Q: The target is the heme biosynthesis protein HemY from a Tissierellia bacterium, possibly only one domain of it, and the binder is a nanobody. The chosen site sets an acidic helix beside a greasy strand and loops of very small residues. What must one binding surface manage there? These are the starting sequences, each numbered sequentially along the chain as shown, not by an antibody scheme.

Target: MLINTTKETVDEIKKVIEEYPEEGSCVRIFLAGMGCSGPAFGLALDERGEKDLYYESEGQGFVMESSFYEEYGDFNIEYADGGYIVRPVNAPAAFNGCASCAGGCN

Starting nanobody: QVQLVESGGGVVQTGDSLMLSCTVSGHTFSKLSIGWFRQTPRKQREFVAAITRIRDNTIYGNSVKGRFTVSRDNAKNMVYLRMNSLKPEDTAVYFCAVVGLPLLGGFYPETFDYWGQGTQVTVSS

Backbone model:
């Protein structure tokens, strides 16, 4: 499992974890719903569970269920304009999904 | 068992303001991310607004951005949706919904575990 991200994105996540340490030390990637351009993905703070794959990027831990990874593969994550953009690395060309950090179609 | 009760719905005129409330019981309120959704007879539940337990960050759907404001009162276990400059297109049943996840993103009906019964908002032209 690989999570492609930036130092800027990880720095933002670490600020949140430092301010809210009880919420978890890892970032979970999960299926949030189906958008106009296919599946849409969410992020939450969490801890590593029994069914999770773990990857550390830029000093930040990321988790996802192994069955989820088998379906969607590696991810790109970027913090921009006050929100997080979450995309599979191997998304189809038409997977220009929602740019909104609210997770809805625009 | 988590219970959500919406209130404040009603019939108003185009251009009016209205404030909805949602009272949440049966869970530690400060550990919830809370969303507002709406549904018309044409079917799909539309994301309206959310306030996360992380920094009380607020997120708005594009159709309501600039007109609606979400807020919460942890002491009263209440979340509010202030709706300004209402349009006939805002007519819908409005639902509050909650999830115990510390969300950073991903505000879809599937994400939320508990739902209220809904309150009708009707905007006359």
């Amino acid at each position: 499992m690989l999570i492609n991200t930036t130092k800027e994105t990880v720095d933002e996540i670490k600020k949140v974890i430092e301010e809210y340490p009880e919420e978890g030390s890892c970032v979970r990637i999960f299926l949030a719903g189906m958008g106009c351009s296919g599946p849409a993905f969410g992020l939450a703070l969490d801890e590593r569970g029994e069914k999770d794959l773990y990857y550390e990027s830029e000093g930040q831990g990321f988790v996802m269920e192994s069955s989820f990874y088998e379906e969607y593969g590696d991810f790109n994550i970027e913090y921009a304009d006050g929100g997080y953009i979450v995309r599979p690395v191997n998304a189809p060309a038409a997977f220009n999904g929602c740019a909104s950090c609210a997770g809805g179609c625009n | 068992q988590v219970q959500l009760v919406e209130s404040g719905g009603g019939v108003v005129q185009t251009g009016d303001s209205l404030m909805l409330s949602c009272t949440v019981s049966g869970h530690t309120f400060s550990k919830l991310s809370i969303g507002w959704f709406r549904q018309t007879p044409r079917k799909q539940r539309e994301f309206v607004a959310a306030i996360t337990r992380i920094r009380d960050n607020t997120i708005y759907g594009n159709s309501v951005k600039g007109r609606f404001t979400v807020s919460r009162d942890n002491a009263k276990n209440m979340v509010y949706l202030r709706m300004n400059s209402l349009k006939p297109e805002d007519t819908a049943v409005y639902f509050c919904a909650v999830v115990g996840l510390p969300l950073l993103g991903g505000f879809y009906p599937e994400t939320f575990d508990y739902w209220g019964q809904g309150t009708q908002v009707t905007v006359s032209s």

A: It has to satisfy charge and grease side by side. The target's helix offers Glu12, Glu19 and Glu23, with Val16 and Tyr20 between them. Next to it, the strand residues Leu43 and Leu45 offer nonpolar side chains and a backbone that can hydrogen-bond. Further on, Ala32, Gly33 and Ala40 leave a shallow surface with little to grip. The nanobody meets the site mainly with its second and third CDR loops, CDR2 and CDR3. Every structure and binding outcome discussed here comes from a structure prediction model, not from an experiment.

Q: Begin in the middle of CDR3. What does p.Leu104Tyr do, trading an aliphatic side chain for a larger aromatic one with a hydroxyl?

A: It is predicted to bind worse, so the parent sequence stays as it was. In the parent, binder Leu104 packs against target Leu43, Leu45 and Tyr84, and its backbone pairs with that of Leu43. The model does not place Tyr104 with confidence, so no replacement contacts can be read. Tyrosine's extra size and polarity probably suit these largely nonpolar surroundings less well.

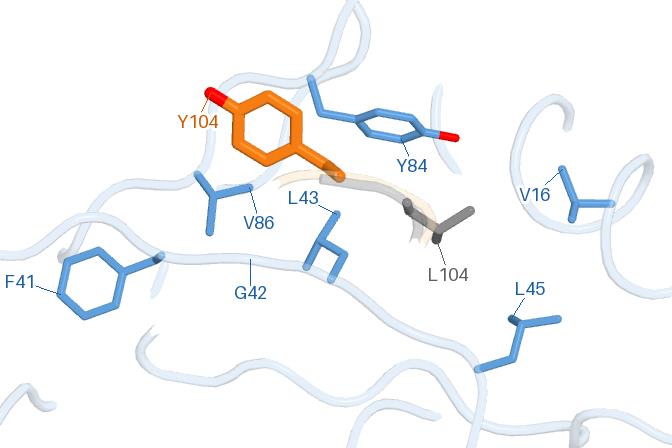
Close-up of p.Leu104Tyr, with the old side chain gray, the new one orange and the target's residues blue, including Leu43, Leu45 and Tyr84. Throughout, dashed lines are the polar contacts of just the one model drawn; some don't hold up in repeat predictions, and the text doesn't count them.

Q: Two positions along is a glycine. How does p.Gly106Trp fare, putting the largest side chain where there was none?

A: This is a predicted loss, and the parent sequence is kept. Gly106 makes only slight contact with target Ala32, Phe41 and Gly42. Trp106 has no reliable position in the model. The likeliest problem is bulk, since glycine fits in places where a large ring cannot.

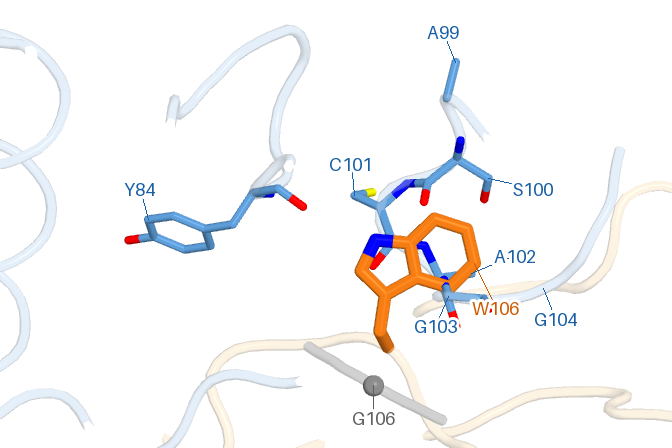
Close-up of p.Gly106Trp, laid onto the earlier design's pose, with target residues including Tyr84, Ala102 and Gly103.

Q: And the glycine just before it? p.Gly105Ser adds a small polar side chain.

A: Predicted affinity increases, and this design becomes the parent sequence. The backbone hydrogen bond between binder residue 105 and target Leu43 survives, and the serine now also packs against Leu43. A small side chain seems to add contact here without disturbing the backbone pairing.

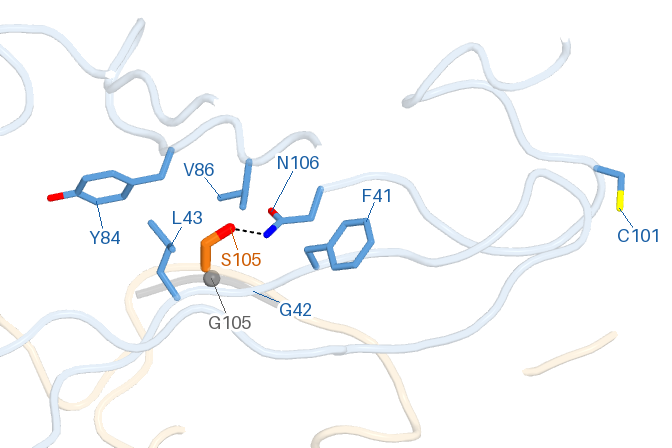
Close-up of p.Gly105Ser, with target residues including Leu43, Tyr84 and Asn106.

Q: Further along CDR3, what follows from p.Tyr108Phe, which keeps the ring but drops the hydroxyl?

A: Almost nothing: predicted binding is about the same, and the parent sequence is retained. Tyr108 packs on target Ala32, Ala40 and Gly104; Phe108 still covers the two alanines but no longer Gly104. The hydroxyl therefore appears to matter little, which fits a contact made mostly by the ring.

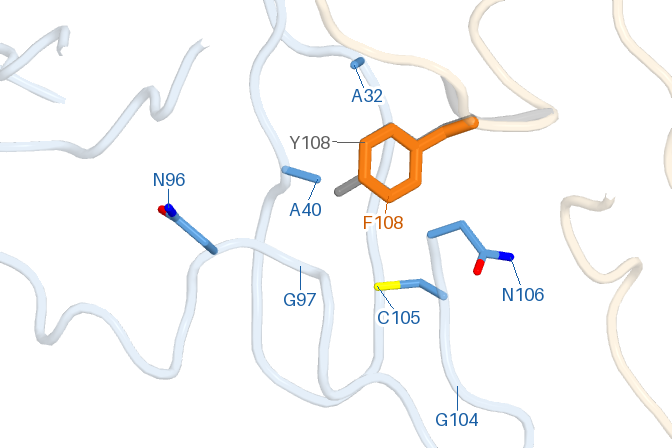
Close-up of p.Tyr108Phe, with target residues including Ala32, Ala40 and Gly104.

Q: Near the start of CDR3, what about p.Leu101Thr, a smaller and more polar side chain?

A: It is predicted to bind better and is carried forward. The contacts do not really say why. Leu101 has no steady partner on the target, and Thr101 only grazes Ala44. Elsewhere, binder Thr111 gives up a hydrogen bond to the backbone of target Ala32 and packs on that residue instead, which is hardly an obvious improvement.

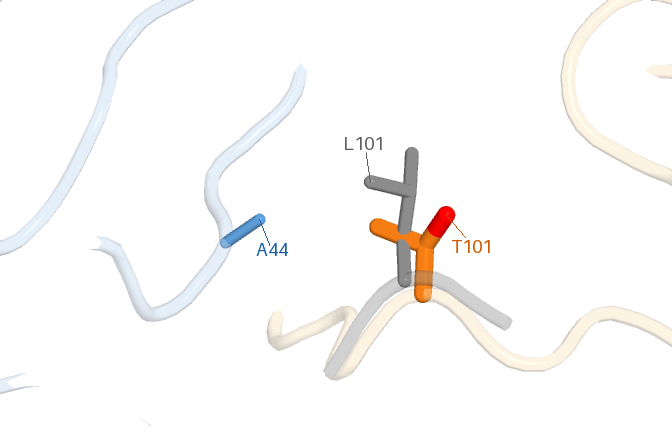
Close-up of p.Leu101Thr, with target residue Ala44.

Q: Back to position 108, now with a charge. What does p.Tyr108Lys do?

A: It is predicted to weaken binding, and the parent sequence stands. Tyr108 now lies against target Ala32, Gly33, Ala40 and Ala102, while Lys108 keeps only Ala32 and Ala40. A flexible, positively charged chain is probably a poor substitute for a flat ring on small, nonpolar residues.

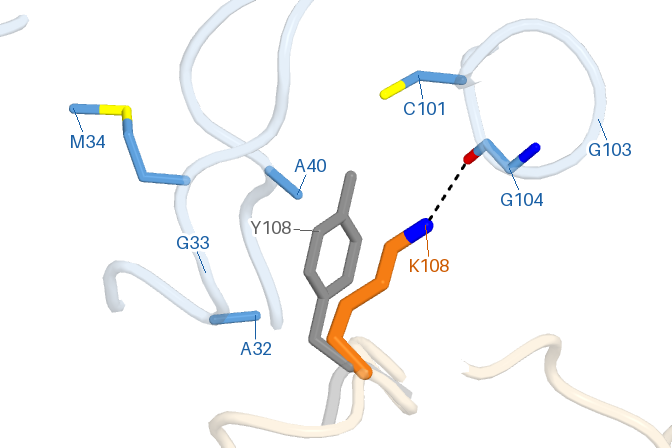
Close-up of p.Tyr108Lys, with target residues including Ala32, Gly33 and Ala40.

Q: Consider three substitutions at once: p.Ile54Pro in CDR2, with p.Leu104Gly and p.Ser105Ala in CDR3. What is the combined result?

A: A large predicted loss, so none of the three is kept. The parent's Ile54 packs on target Tyr20, Leu104 on Leu43, Leu45 and Tyr84, and Ser105 on Leu43, with both CDR3 residues also pairing with Leu43 through their backbones. The model settles none of the replacements confidently. Removing so much nonpolar side chain may well contribute, but this design cannot assign the damage to any one substitution.

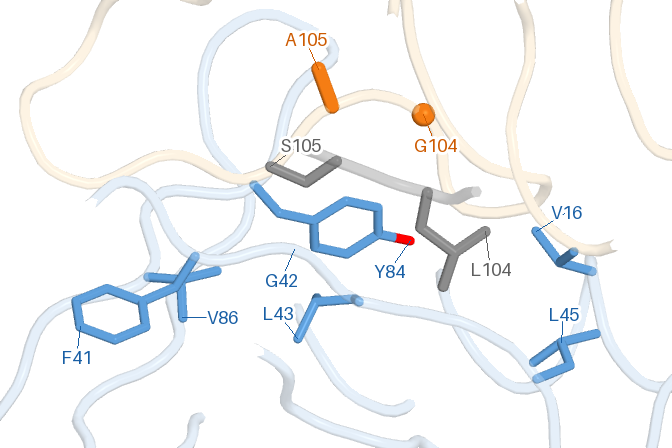
Close-up of p.Leu104Gly and p.Ser105Ala, with target residues including Leu43, Leu45 and Tyr84.

Q: Pro102 sits early in CDR3. What happens with p.Pro102His, which brings in a polar aromatic ring?

A: Predicted affinity decreases sharply, and the parent sequence remains. Locally this is surprising: His102 keeps proline's packing on target Glu23 and Leu45 and its backbone bond to Leu45, and adds contact with Tyr20. But the whole pose shifts, and binder Arg55 loses its salt bridges with Glu12 and Glu19 and its packing on Val16. Perhaps the larger histidine is accommodated only by moving the loops, though the contacts do not prove it.

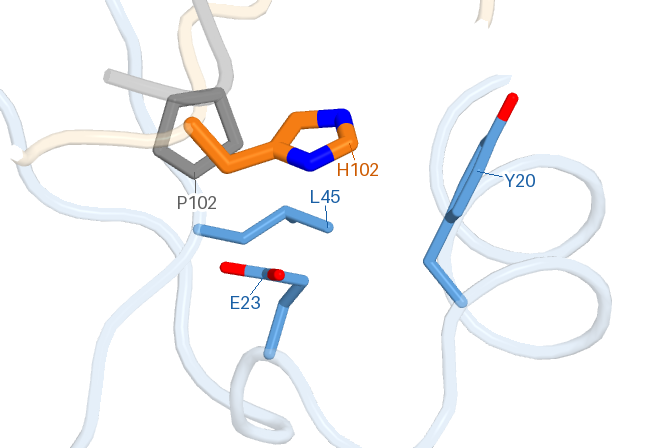
Close-up of p.Pro102His, with target residues Tyr20, Glu23 and Leu45.

Q: In CDR2, p.Ile54Leu only changes where the side chain branches. Is that enough to register?

A: Yes, it is predicted to strengthen binding, and leucine joins the parent sequence. Ile54 packs on target Tyr20 alone, whereas Leu54 reaches Val16, Tyr20 and Leu45. Binder Leu104 also gains packing on Val16 and Val27. The same amount of grease, differently shaped, seems to fill this nonpolar patch better.

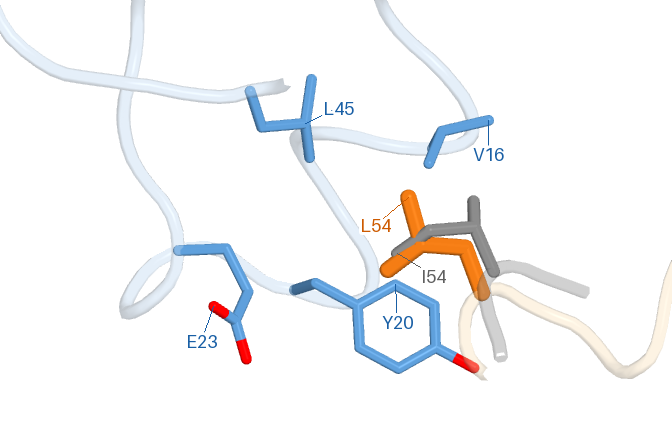
Close-up of p.Ile54Leu, with target residues Val16, Tyr20, Glu23 and Leu45.

Q: Another set of three: p.Thr52Arg and p.Asn57Ile in CDR2, with p.Leu103Met in CDR3. Where does that lead?

A: To a large predicted gain, and all three are carried forward together. The visible contacts don't account for its size. Arg52 just brushes target Val16 and Tyr84, Ile57 has no steady partner, and Met103 packs on Phe30 as Leu103 did. Binder Ser105 exchanges its packing on Leu43 for a side-chain hydrogen bond to that residue's backbone, while Arg55 stops packing on Tyr20. Which substitution matters most remains unknown.

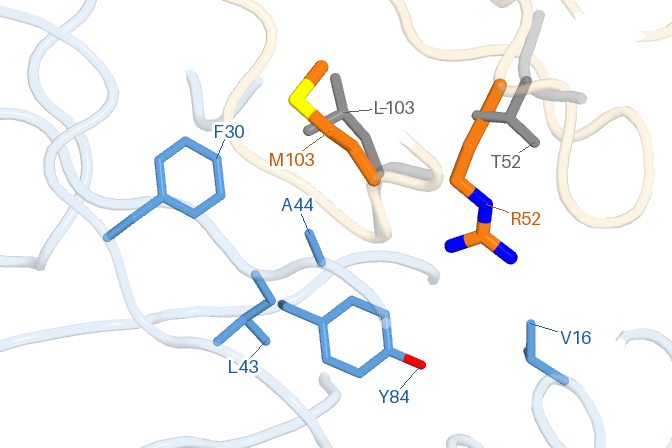
Close-up of p.Thr52Arg and p.Leu103Met, with target residues including Val16, Phe30 and Tyr84.

Q: In this new parent sequence, what does p.Tyr108Arg do, with a charge again but a longer, flatter side chain?

A: It is predicted to bind far worse, so Tyr108 stays. The tyrosine packs on target Ala32, Ala40 and Asn106, and Arg108 finds no dependable position. As with lysine, placing a positive charge against small, mostly nonpolar residues probably costs more than it returns.

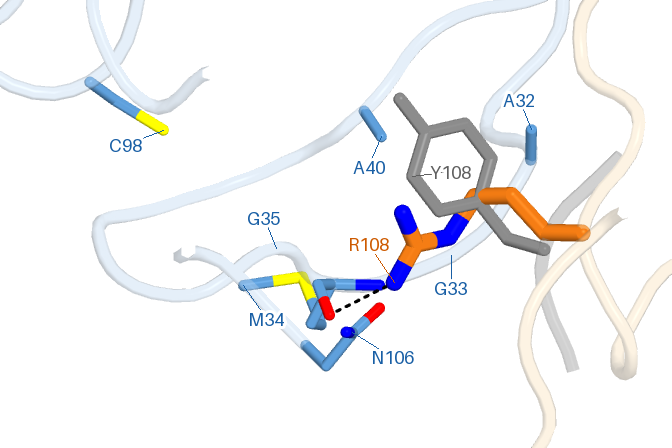
Close-up of p.Tyr108Arg, with target residues including Ala32, Ala40 and Asn106.

Q: CDR2 has arginines near the acidic helix. What if one is cut short and loses its charge, as in p.Arg55Ser?

A: There is no clear change in predicted affinity, and the parent sequence keeps its arginine. Arg55 packs on target Val16, forms a salt bridge with Glu19 and makes a backbone hydrogen bond to Tyr20. Ser55 keeps the backbone bond and replaces the salt bridge with a hydrogen bond to Glu19. Binder Arg53 loses its own backbone bond to Tyr20. Keeping a polar link to Glu19 may be what softens the loss of charge.

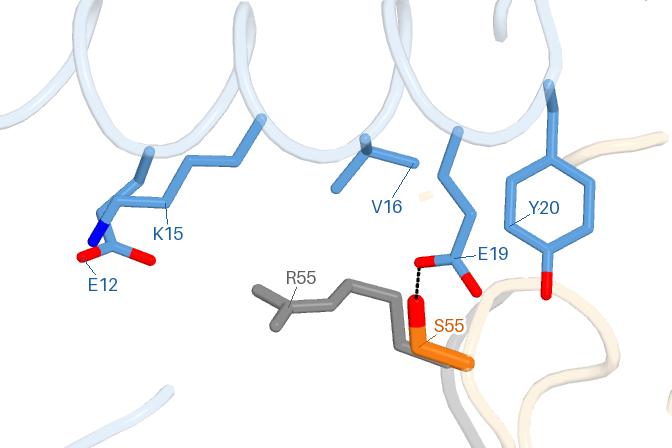
Close-up of p.Arg55Ser, with target residues including Val16, Glu19 and Tyr20.

Q: Tryptophan was a drastic test of position 106. Does the much smaller p.Gly106Ser behave differently?

A: No; it brings a large predicted loss, and glycine is retained. In this parent, Gly106 pairs backbone to backbone with target Asn106, and the model cannot place Ser106 confidently. Since even a small side chain does badly, the position probably needs the room or flexibility that only glycine provides.

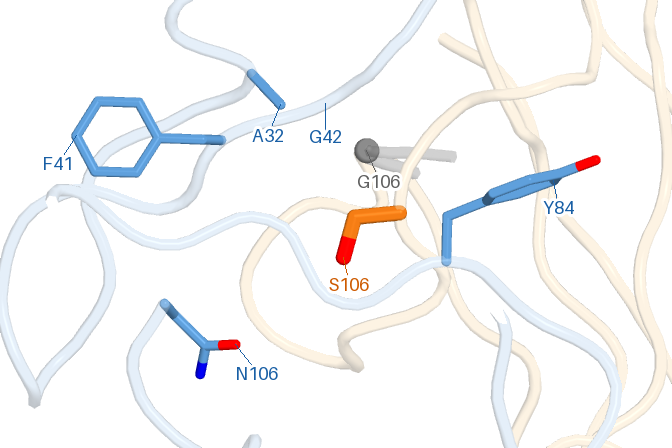
Close-up of p.Gly106Ser, with target residues including Phe41, Gly42 and Asn106.

Q: What about the neighboring CDR2 arginine, replaced by a nonpolar side chain in p.Arg53Leu?

A: Binding is predicted to be much weaker, and the parent sequence is unchanged. Arg53 forms a salt bridge with target Glu23 and a backbone hydrogen bond to Tyr20; Leu53 has no steady contact at all. The pose shifts too, costing Leu54 its packing on Val16 and Leu45, and Arg55 its packing on Val16. Leucine cannot answer the glutamate's charge, which is a likely part of the reason.

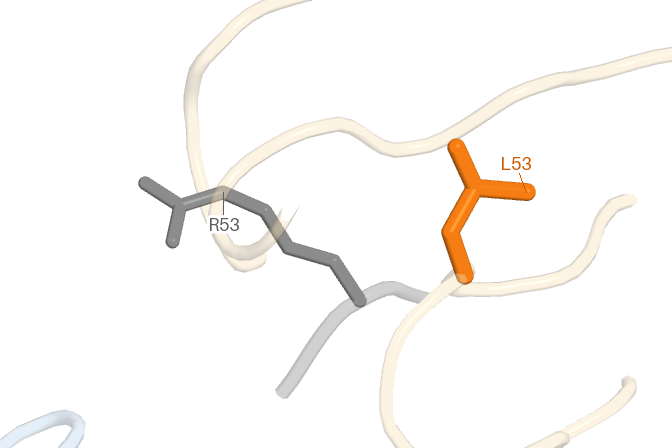
Close-up of p.Arg53Leu, with the old binder laid onto the new pose and no target residue close enough to be drawn.

Q: Now p.Gly106Gln, p.Phe107Leu and p.Tyr108Leu together, three neighbors in CDR3. How does that design do?

A: It is predicted to bind far worse and is not carried forward. In the parent, Gly106 and Phe107 both pair through their backbones with target Asn106, Phe107 also packs on it, and Tyr108 covers Ala32, Ala40 and Asn106. No replacement has a trustworthy position. Losing two aromatic rings and the glycine could each contribute, but their shares cannot be separated.

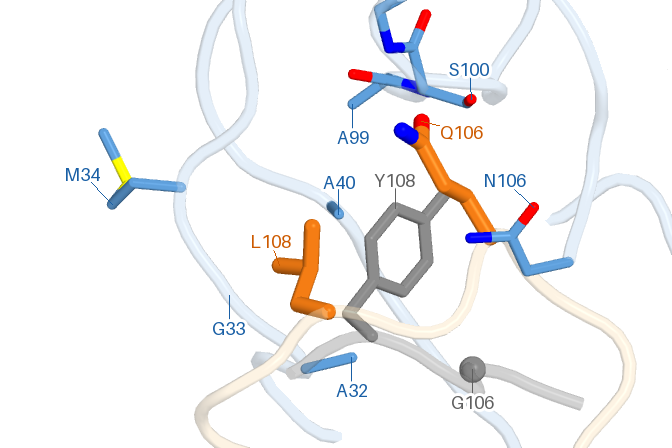
Close-up of p.Gly106Gln and p.Tyr108Leu, laid onto the earlier design's pose, with target residues including Ala32, Ala40 and Asn106.

Q: Position 104 again: does p.Leu104His, a smaller ring than tyrosine but a polar one, work?

A: Predicted affinity drops heavily, so leucine remains. Leu104 now packs on target Val16, Val27, Leu43, Leu45 and Tyr84 and pairs with the backbone of Leu43. His104 is not confidently placed. A polar ring is probably a poor match for so many nonpolar neighbors.

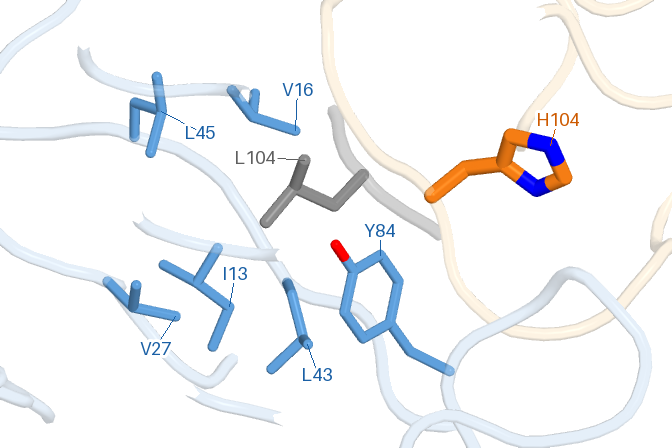
Close-up of p.Leu104His, with target residues including Val16, Leu43, Leu45 and Tyr84.

Q: Could p.Arg53Tyr succeed by keeping some polarity at that CDR2 position?

A: It does not: the predicted loss is large, and Arg53 is kept. Tyr53 retains the backbone bond to target Tyr20, packs on that residue and hydrogen-bonds to Glu23. Even so, the pose shifts, and binder Tyr108 loses Asn106 while Glu110 loses Gly33. A neutral hydrogen bond is probably a weaker answer to Glu23 than arginine's positive charge.

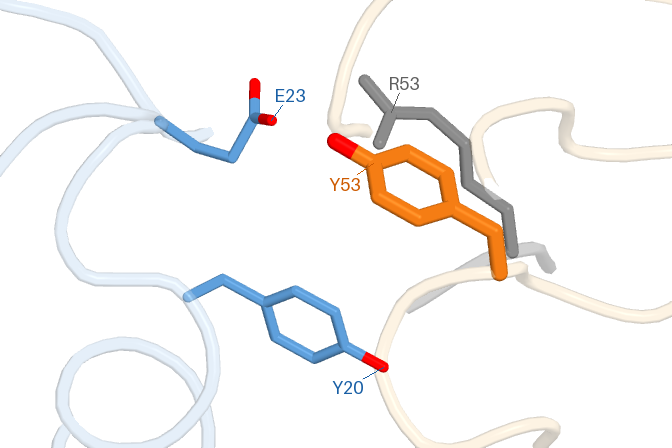
Close-up of p.Arg53Tyr, with target residues Tyr20 and Glu23.

Q: And p.Leu54Tyr, which puts a larger aromatic side chain in the nonpolar patch?

A: It is predicted to bind far worse, and the parent sequence keeps Leu54. Tyr54 holds every contact leucine had, on target Val16, Tyr20 and Leu45, and adds Glu23. The costs fall on its neighbors: Arg53 loses its backbone bond to Tyr20, Arg55 its packing on Val16, and Ser105 its side-chain bond to the backbone of Leu43. The added bulk may be pushing them out of place.

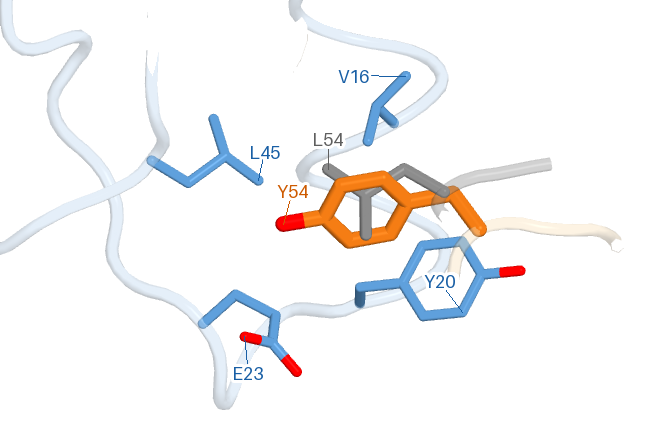
Close-up of p.Leu54Tyr, with target residues Val16, Tyr20, Glu23 and Leu45.

Q: Which sequence stands as the overall best?

A: The parent sequence that carries p.Thr52Arg, p.Ile54Leu, p.Asn57Ile, p.Leu101Thr, p.Leu103Met and p.Gly105Ser. It is predicted to bind far better than the starting nanobody, with a confidently modelled interface.

Final nanobody: QVQLVESGGGVVQTGDSLMLSCTVSGHTFSKLSIGWFRQTPRKQREFVAAIRRLRDITIYGNSVKGRFTVSRDNAKNMVYLRMNSLKPEDTAVYFCAVVGTPMLSGFYPETFDYWGQGTQVTVSS

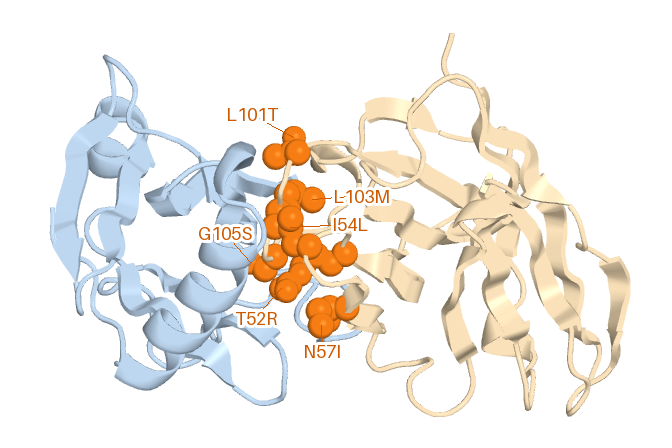
The whole final complex, with the target pale blue, the binder pale orange and the side chains that differ from the start shown as orange spheres.

Q: What, then, does this target want from a binder?

A: The predictions favor matching each part of the site with its own chemistry. Facing Glu23, position 53 favors arginine: both leucine and tyrosine do much worse. Position 55 is more forgiving, since serine performs about as well while still bonding to Glu19.

In the nonpolar patch around Val16, Leu43 and Leu45, leucine is favored at 54 and 104. Isoleucine at 54 is weaker and tyrosine much weaker; at 104, both tyrosine and histidine lose. Proline at 102 is preferred to histidine. Serine at 105 improves on glycine beside Leu43, while alanine there was tried only in a mixed design.

Over Ala32 and Ala40, position 108 calls for an aromatic ring, with or without its hydroxyl, and lysine or arginine should be avoided. Position 106 should stay glycine, because both serine and tryptophan are predicted to hurt.

Some gains come without a clear lesson. Threonine at 101 helps for reasons the contacts don't show, and Arg52, Ile57 and Met103 are supported only as a group. More contact is not a reliable guide either: His102 and Tyr54 both touch more of the target, yet both are predicted to bind far worse.